# Antibody Fv variants against bacterial DNA polymerase subunit beta

Target, bacterial DNA polymerase subunit beta (possibly a single domain): MEQIQEFCQRWQVTEFALFGSVLRDDFRTDSDIDILITFSPTAKRGLTETLQMRDELQAIFNRPVDLIVKAAIERSENWLRRKNILESAQVIYAA

Starting Fv, numbered sequentially along each chain: VH: QVQLVQSGAEVKKPGASVKVSCKASGYTDGLQIIHWVRQAPGQGLEWMGYIMDIIGLPKYNEKFKGKATMTSDTSASTAYMELSSLRSDDTAVYYCARQSDSHDAMEYWGQGTTVTVSS VL: DIVMTQSPSTLSASVGDRVTITCKASQSISKYLAWYQQKPGKAPKLLISDATNLQSGVPSRFSGSGSGTEFTLTISSLQPDDFATYFCQQHDYGPWTFGQGTKLEIK

The two are predicted to dock like this:
């Protein structure tokens, strides 16, 4: 938790949630960590920052990370994926 | 080399609580995923659940929800399991075990903590 | 829950014997089976992961086989150090479950 809190403060993440197999009974050593984040409105964000954030999280979790921005999934036309992610996500950090 | 060192044996009365600790040591990545496994006298092994240290969120075997509470302290490299409302059938050896980074099996085990519940 | 059934429950054997312990799962667990050795008063020791992967430091006389619902632990030539209780364990789907154990005794 301390590493997640430091990460979120530094990157101006206001909400950090988990979804996918990490919350289920079929989670395995080779499973990705699926992460859903919300940025502060003032956060600087772009492809470079997102890639660096993913790399840092992969080092923290010691496994592949699938990093999704909540605003992006909320705009997705794939309503089933949107529903499944947003309804199953479990927030573990909120500013 | 990962080593897991558990707290010492406990003797408790019915209705009490006990908190067992499991400290990881050595030049390793700390706790990662710590499982708890119990073994009643003369019996087999029973998986109780695990905690993933980074997220601080436990996953319980439904049988032990409400009985066991699993926590971790990343800065101390220590996992904890608390058993509440102890009964005589909670008498067992309780092991912590660290999951492998490359497979799901429990690669490193603590020495076990004997909890005895007697009136 | 996935039930793991070991056979035999107790096995008497002599040093040098080839011994086989079987583990059956109540449903397919693919390859996600581990074998542990436990001696009296000691923690379990991981021998084999993913049905067949021998762990570092485990003697080559130990081997695992099987997939799906039936798995086998084999000791090709039994040594004095091998007298212990052996457990299989599935890690395919929670809750994770162990077999009841097989006690290997000296004849």
């Amino acid at each position: 938790m301390e590493q997640i809190q430091e990460f979120c403060q530094r990157w101006q993440v206001t909400e950090f949630a988990l979804f996918g197999s990490v919350l289920r009974d079929d989670f395995r050593t080779d499973s990705d960590i699926d992460i859903l984040i919300t940025f502060s409105p003032t956060a600087k964000r772009g492809l470079t920052e997102t890639l660096q954030m993913r790399d840092e999280l992969q080092a923290i979790f010691n496994r592949p990370v699938d990093l999704i921005v909540k605003a992006a999934i909320e705009r997705s036309e794939n309503w089933l994926r949107r529903k499944n992610i947003l309804e199953s996500a479990q927030v573990i950090y909120a500013a | 080399q990962v080593q897991l060192v558990q707290s010492g044996a406990e003797v408790k009365k019915p209705g009490a609580s006990v908190k067992v600790s499991c400290k990881a040591s050595g030049y390793t990545d700390g706790l990662q995923i710590i499982h708890w496994v119990r073994q009643a006298p003369g019996q087999g092994l029973e998986w109780m659940g695990y905690i993933m240290d980074i997220i601080g969120l436990p996953k319980y075997n439904e049988k032990f929800k409400g009985k066991a509470t699993m926590t971790s302290d990343t800065s101390a490299s220590t996992a904890y399991m608390e058993l509440s409302s102890l009964r005589s059938d909670d008498t067992a050896v309780y092991y912590c075990a660290r999951q492998s980074d490359s497979h799901d099996a429990m690669e490193y085990w603590g020495q076990g903590t004997t909890v005895t519940v007697s009136s | 829950d996935i039930v793991m059934t070991q056979s035999p429950s107790t096995l008497s054997a002599s040093v040098g014997d080839r011994v086989t312990i079987t583990c059956k799962a109540s449903q397919s667990i693919s390859k996600y089976l581990a074998w542990y050795q436990q001696k009296p008063g000691k923690a379990p020791k991981l021998l084999i992961s993913d049905a067949t992967n021998l762990q570092s430091g485990v003697p080559s006389r130990f081997s695992g086989s099987g997939s799906g619902t039936e798995f086998t632990l084999t000791i090709s030539s039994l040594q004095p150090d091998d007298f212990a209780t052996y457990f299989c364990q599935q890690h395919d789907y929670g809750p994770w479950t162990f077999g009841q154990g097989t006690k290997l005794e000296i004849k």

All structures and binding effects described here were computed, and none has been checked by experiment.

## The CDR3 loops and CDR-H2

Changing heavy aspartate 101 to histidine and light glycine 94 to aspartate was predicted to be severely damaging. Heavy Asp101 had only grazed target Thr29 and Asn62, while light Gly94 had formed a backbone hydrogen bond with target Asp25. The variant could not be placed reliably. Repulsion from Asp25 is plausible, but neither substitution was tested alone. The starting Fv remained the template, the best design so far.

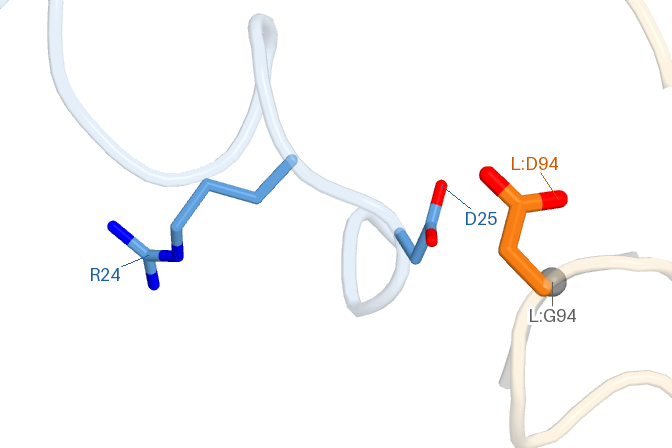
Light glycine 94 to aspartate, overlaid on the earlier pose, with the old side chain gray, the new one orange, and target Arg24 and Asp25 blue. In every panel, a dashed line is a polar contact in that particular model; a bond that most other predictions lack is treated as absent in the text.

Heavy aspartate 104 to tyrosine underperformed in silico. The aspartate had rested against target Arg28 and Thr29, hydrogen bonding to both the backbone and side chain of Thr29. No dependable binding mode emerged with tyrosine, whose bulky ring probably could not reproduce the bonds of a compact carboxylate.

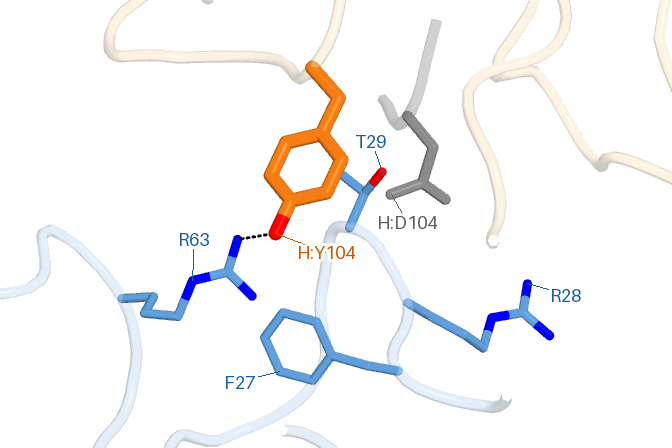
Heavy aspartate 104 to tyrosine, near target Phe27, Arg28 and Thr29.

Heavy isoleucine 54 to threonine, with light glycine 94 to asparagine, was disfavored by the calculation. Heavy Ile54 had lain against target Ile60 and Phe61 and bonded to the backbone of target Met1. Polar threonine may suit that greasy patch poorly, or asparagine may have disturbed the bond to target Asp25; the modeled complex was too uncertain to tell.

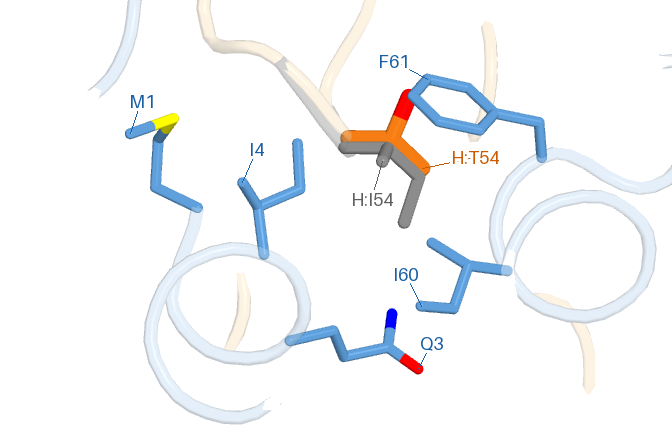
Heavy isoleucine 54 to threonine, near target Met1, Ile60 and Phe61.

## CDR-H1, CDR-H2 and the light chain loops

Heavy leucine 31 to phenylalanine, with light tyrosine 93 to lysine, was predicted to be advantageous, and this variant became the template. Heavy Leu31 had lacked a steady contact, whereas the phenylalanine met target Phe27, Phe61 and Arg63 and made a backbone hydrogen bond with Phe61. Light Tyr93 had covered target Asp25 and Asp26; the lysine only brushed Asp25, though its charge may suit that acidic pair. Heavy Ile33 also reached target Phe27, and the heavy Ser100 backbone bonded to target Thr29, suggesting a broader adjustment that neither substitution could claim alone.

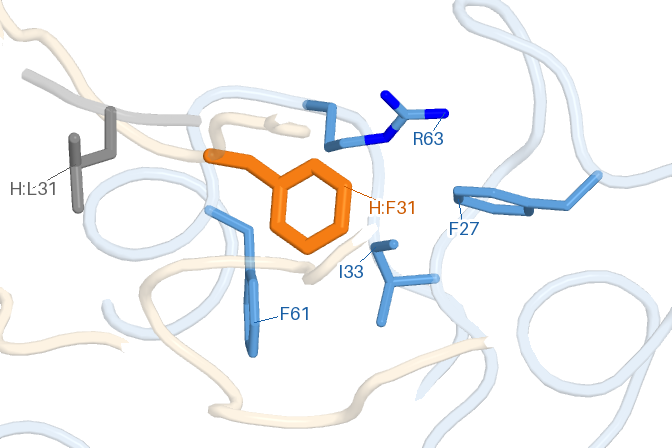
Heavy leucine 31 to phenylalanine, with the old binder overlaid on the new pose, near target Phe27, Phe61 and Arg63.

Heavy aspartate 29 to lysine, with light tryptophan 96 to tyrosine, outperformed the template in silico, and both were carried forward. Heavy residue 29 stayed in marginal contact with target Asn62. Light Trp96 had no consistent partner, but the tyrosine hydrogen bonded to the backbone of target Asp25. That bond may have helped, although its effect could not be separated from the charge reversal.

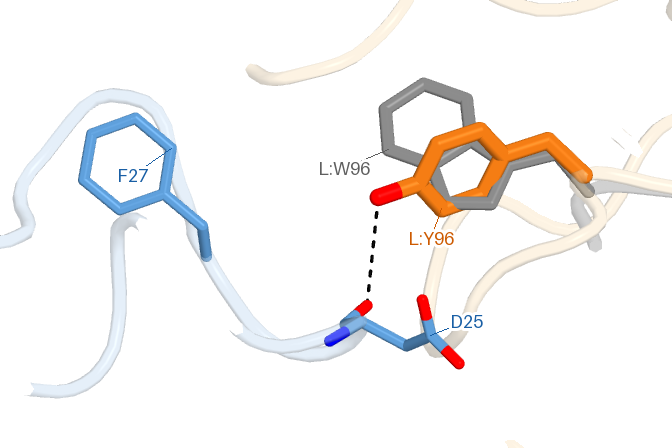
Light tryptophan 96 to tyrosine, beside target Asp25 and Phe27.

Heavy isoleucine 54 to valine, with light tyrosine 32 to glutamine, was predicted to be neutral and was not retained. Valine kept the backbone bond to target Met1 and leaned on target Ile4 instead of Phe61, trading one hydrophobic neighbor for another. Glutamine largely gave up the tyrosine's contact with target Arg28, at no evident net cost.

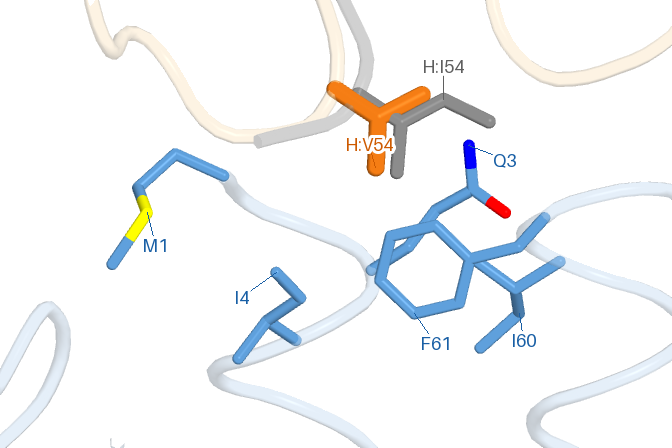
Heavy isoleucine 54 to valine, near target Met1, Ile4 and Phe61.

## Along target Leu23 to Thr29

Changing both heavy aspartate 104 and light tyrosine 96 to lysine was strongly disfavored by the calculation. The original side chains had hydrogen bonded to target Thr29 and Asp25, respectively, and the variant found no convincing placement. A likely cause was the loss of the carboxylate, compounded by a positive charge beside target Arg28.

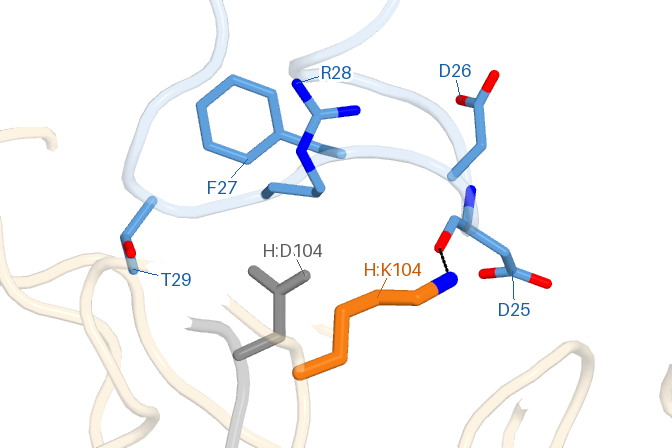
Heavy aspartate 104 to lysine, beside target Asp25 through Thr29.

Light tyrosine 96 to arginine was predicted to be tolerated, and the template kept its tyrosine. Arginine lost the bond to the target Asp25 backbone and only skimmed Asp25 and Phe27. Either that bond mattered little, or a positive charge near the aspartate compensated.

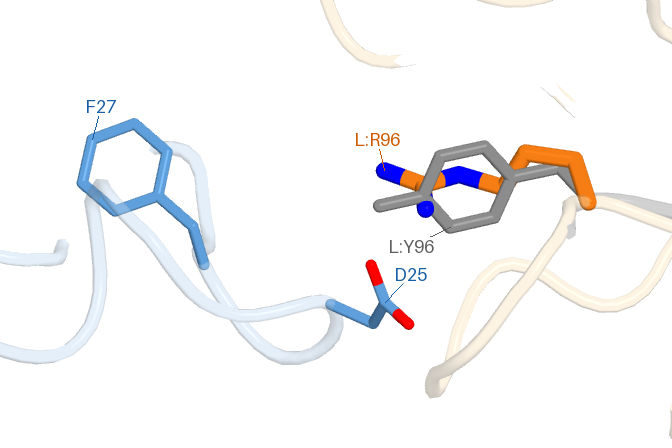
Light tyrosine 96 to arginine, near target Asp25 and Phe27.

Heavy lysine 29 to arginine, with heavy tyrosine 50 to phenylalanine, was expected to give a much weaker binder. The lysine had made only glancing contact with target Asn62, as had the tyrosine with target Phe27. These contacts did not explain why such conservative substitutions left the complex without a reliable model.

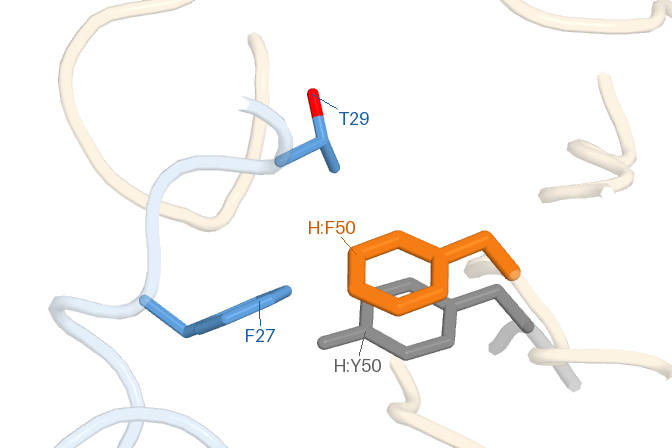
Heavy tyrosine 50 to phenylalanine, near target Phe27 and Thr29.

Heavy lysine 59 to valine was predicted to be highly deleterious. Lysine had lain along target Leu23 and hydrogen bonded to the backbones of Leu23 and Arg24. Valine touched target Asp25 instead, and the backbone bond between heavy Phe31 and target Phe61 disappeared. The position appeared to need a long side chain able to donate hydrogen bonds.

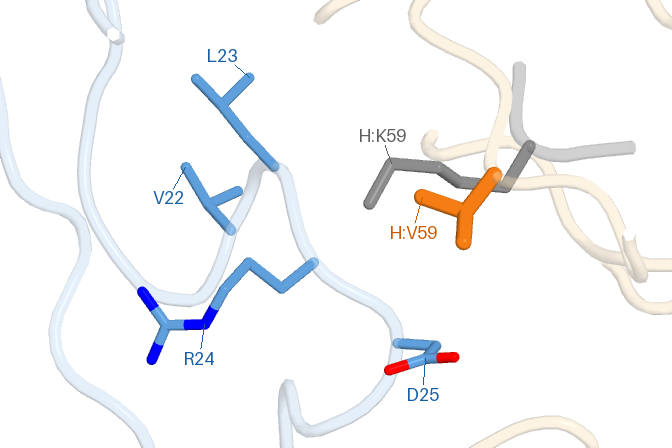
Heavy lysine 59 to valine, beside target Leu23, Arg24 and Asp25.

Converting heavy serine 102 and heavy alanine 105 to aspartate gave a variant that underperformed in silico. Before and after, residue 102 grazed target Thr29 and residue 105 had no stable contact. The cost was probably indirect, since heavy Ser100 lost its bond to target Thr29 and light Gly94 its bond to target Asp25.

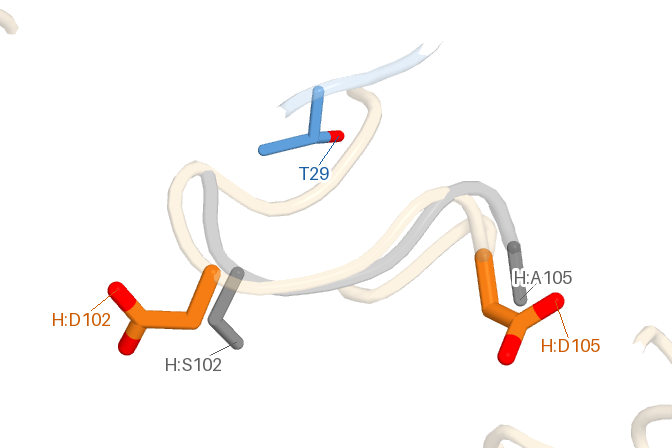
Heavy serine 102 and alanine 105, each to aspartate, with target Thr29.

Heavy aspartate 104 to arginine was predicted to be very damaging. Arginine still lay against target Arg28 but made none of the aspartate's hydrogen bonds to target Thr29, and heavy His103 lost its own bond there. Together with the tyrosine and lysine variants, this pointed to a need for a small hydrogen bond acceptor.

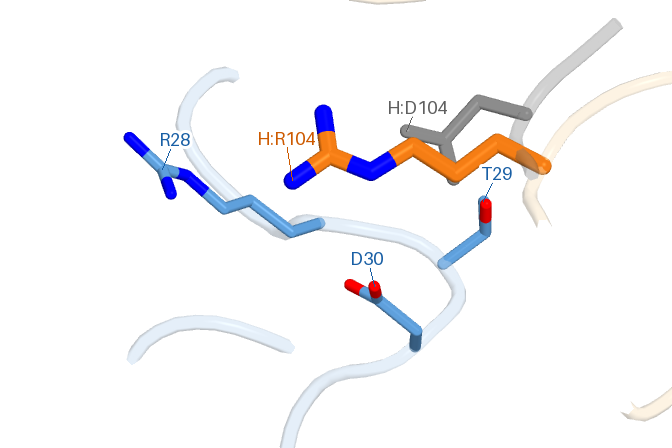
Heavy aspartate 104 to arginine, beside target Arg28, Thr29 and Asp30.

Light glycine 94 to leucine was neutral in the calculation and was not adopted. Leucine preserved the backbone bond to target Asp25 and added contact with that residue, so glycine was not essential. Lost hydrogen bonds from heavy Lys59 and light Tyr96 may have offset any gain.

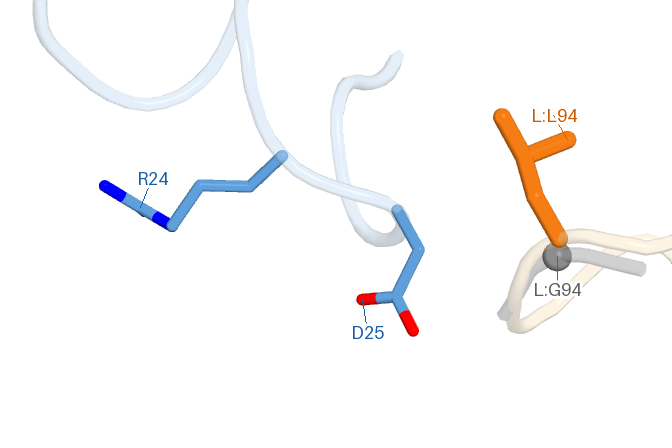
Light glycine 94 to leucine, near target Arg24 and Asp25.

Heavy glutamine 99 to serine, with heavy serine 100 to leucine, underperformed by a wide margin in silico. Both original residues had hydrogen bonded to target Thr29, glutamine by its side chain and serine by its backbone. No trustworthy complex resulted, perhaps because the new serine was too short or the leucine distorted the loop.

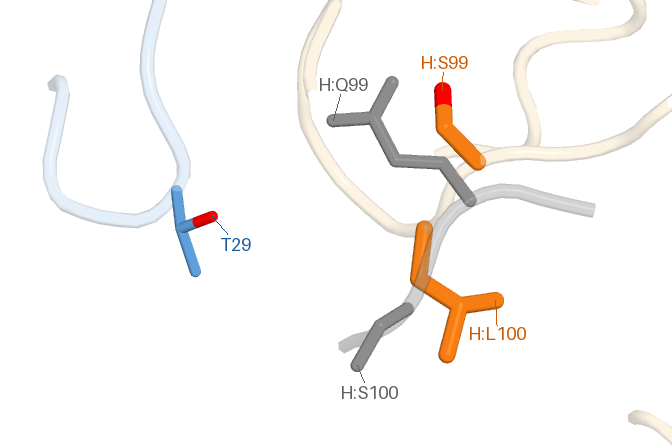
Heavy glutamine 99 to serine and serine 100 to leucine, with target Thr29.

## The hydrophobic surface around target Phe61 and Leu18

Heavy isoleucine 55 to methionine, with heavy histidine 103 to glutamine, was disfavored by the calculation. Methionine kept the isoleucine's contacts with target Leu18 and Phe61 and added target Val22, Ile33 and Ile92, while glutamine retained the backbone bond to target Thr29. However, heavy Phe31 and Ser100 lost their backbone bonds to the target, which may have outweighed the extra hydrophobic contact.

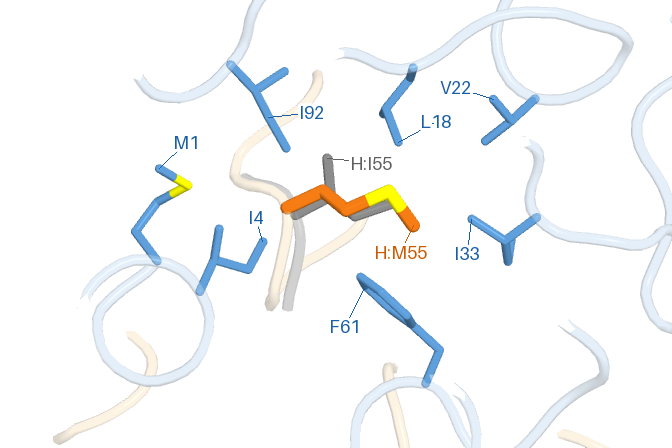
Heavy isoleucine 55 to methionine, among target Leu18, Val22, Ile33, Phe61 and Ile92.

With heavy glycine 30 changed to isoleucine and light glycine 94 to tyrosine, the Fv was expected to be a weaker binder. Heavy residue 30 exchanged faint contacts with target Ile60, Phe61 and Asn62 for one with Gln3. Tyrosine engaged target Asp25 much as leucine had. Heavy Phe31 lost contact with target Phe27 and Ile33 and its bond to Phe61, possibly displaced by its bulkier neighbor.

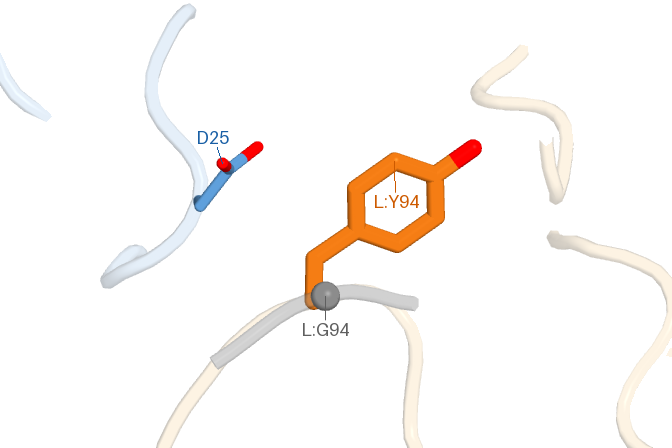
Light glycine 94 to tyrosine, beside target Asp25.

Heavy phenylalanine 31 to leucine was predicted to be beneficial and entered the template. The restored leucine did not reach target Ile33, but kept the contacts with target Phe27, Phe61 and Arg63 and the backbone bond to Phe61. These therefore needed no aromatic ring, hinting that light Lys93 drove the earlier paired gain. The contacts did not make clear why leucine did better.

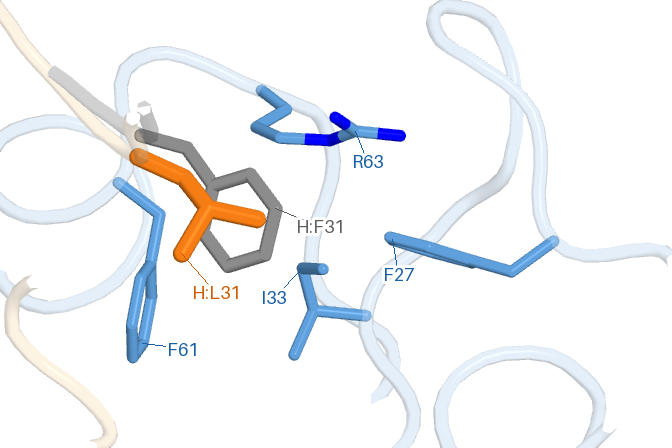
Heavy phenylalanine 31 to leucine, among target Phe27, Ile33, Phe61 and Arg63.

Heavy leucine 57 to threonine was predicted to be deleterious. Leucine had sat loosely by target Leu18, Leu23 and Gln90, whereas threonine brushed Gln90 and Ile92, and heavy Lys59 lost its contact with target Arg24. A shorter, polar side chain may cover this largely nonpolar edge less well.

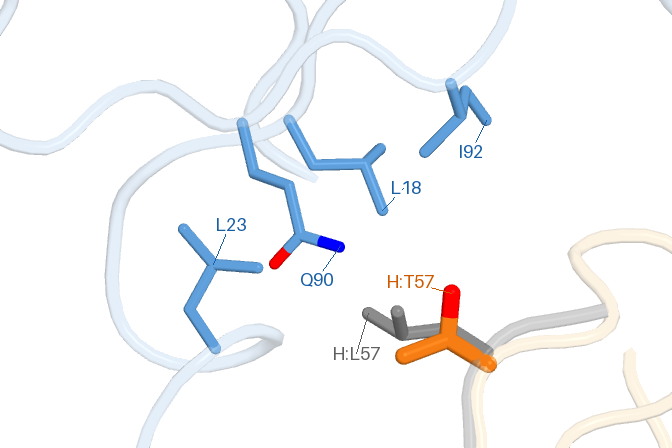
Heavy leucine 57 to threonine, near target Leu18, Leu23, Gln90 and Ile92.

## The whole interface

The best design overall combined heavy aspartate 29 to lysine, light tyrosine 93 to lysine and light tryptophan 96 to tyrosine, with leucine back at heavy 31. It was expected to be a far stronger binder than the starting Fv.

Final sequence: VH: QVQLVQSGAEVKKPGASVKVSCKASGYTKGLQIIHWVRQAPGQGLEWMGYIMDIIGLPKYNEKFKGKATMTSDTSASTAYMELSSLRSDDTAVYYCARQSDSHDAMEYWGQGTTVTVSS VL: DIVMTQSPSTLSASVGDRVTITCKASQSISKYLAWYQQKPGKAPKLLISDATNLQSGVPSRFSGSGSGTEFTLTISSLQPDDFATYFCQQHDKGPYTFGQGTKLEIK

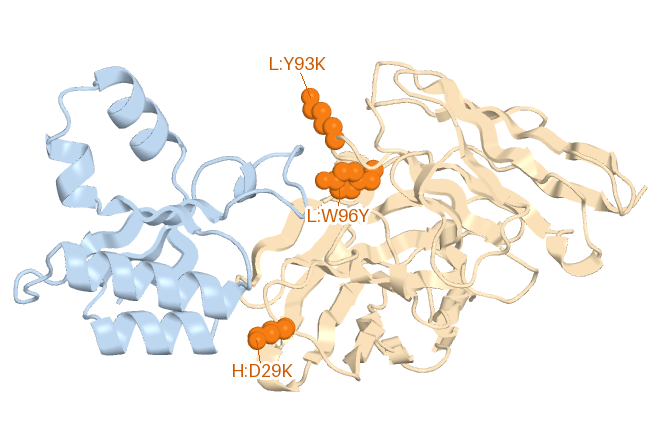
The final complex, with the target pale blue, the binder pale orange, and side chains that differ from the start as orange spheres.

The predictions favored a polar grip on the target stretch from Leu23 to Thr29. Heavy Asp104 and Gln99, with the backbones of heavy Ser100 and His103, hydrogen bonded to target Thr29. Light Asp92 formed a salt bridge with target Arg28, and the long heavy Lys59 reached the target Leu23 backbone. Near target Asp25, light Lys93 and Tyr96 belonged to favored pairs, while leucine at light 94 and arginine at light 96 were tolerated.

Around target Phe27, Phe61 and Leu18, the preferred design used medium-sized hydrophobic side chains at heavy 31, 33, 52, 54, 55 and 57. The calculations argued against bulky or positive residues at heavy 104, a short nonpolar residue at heavy 59 and a small polar one at heavy 57. Paired variants also suggested caution at heavy 30, 50, 99 and 100, and against gaining side chain contact at the expense of backbone hydrogen bonds.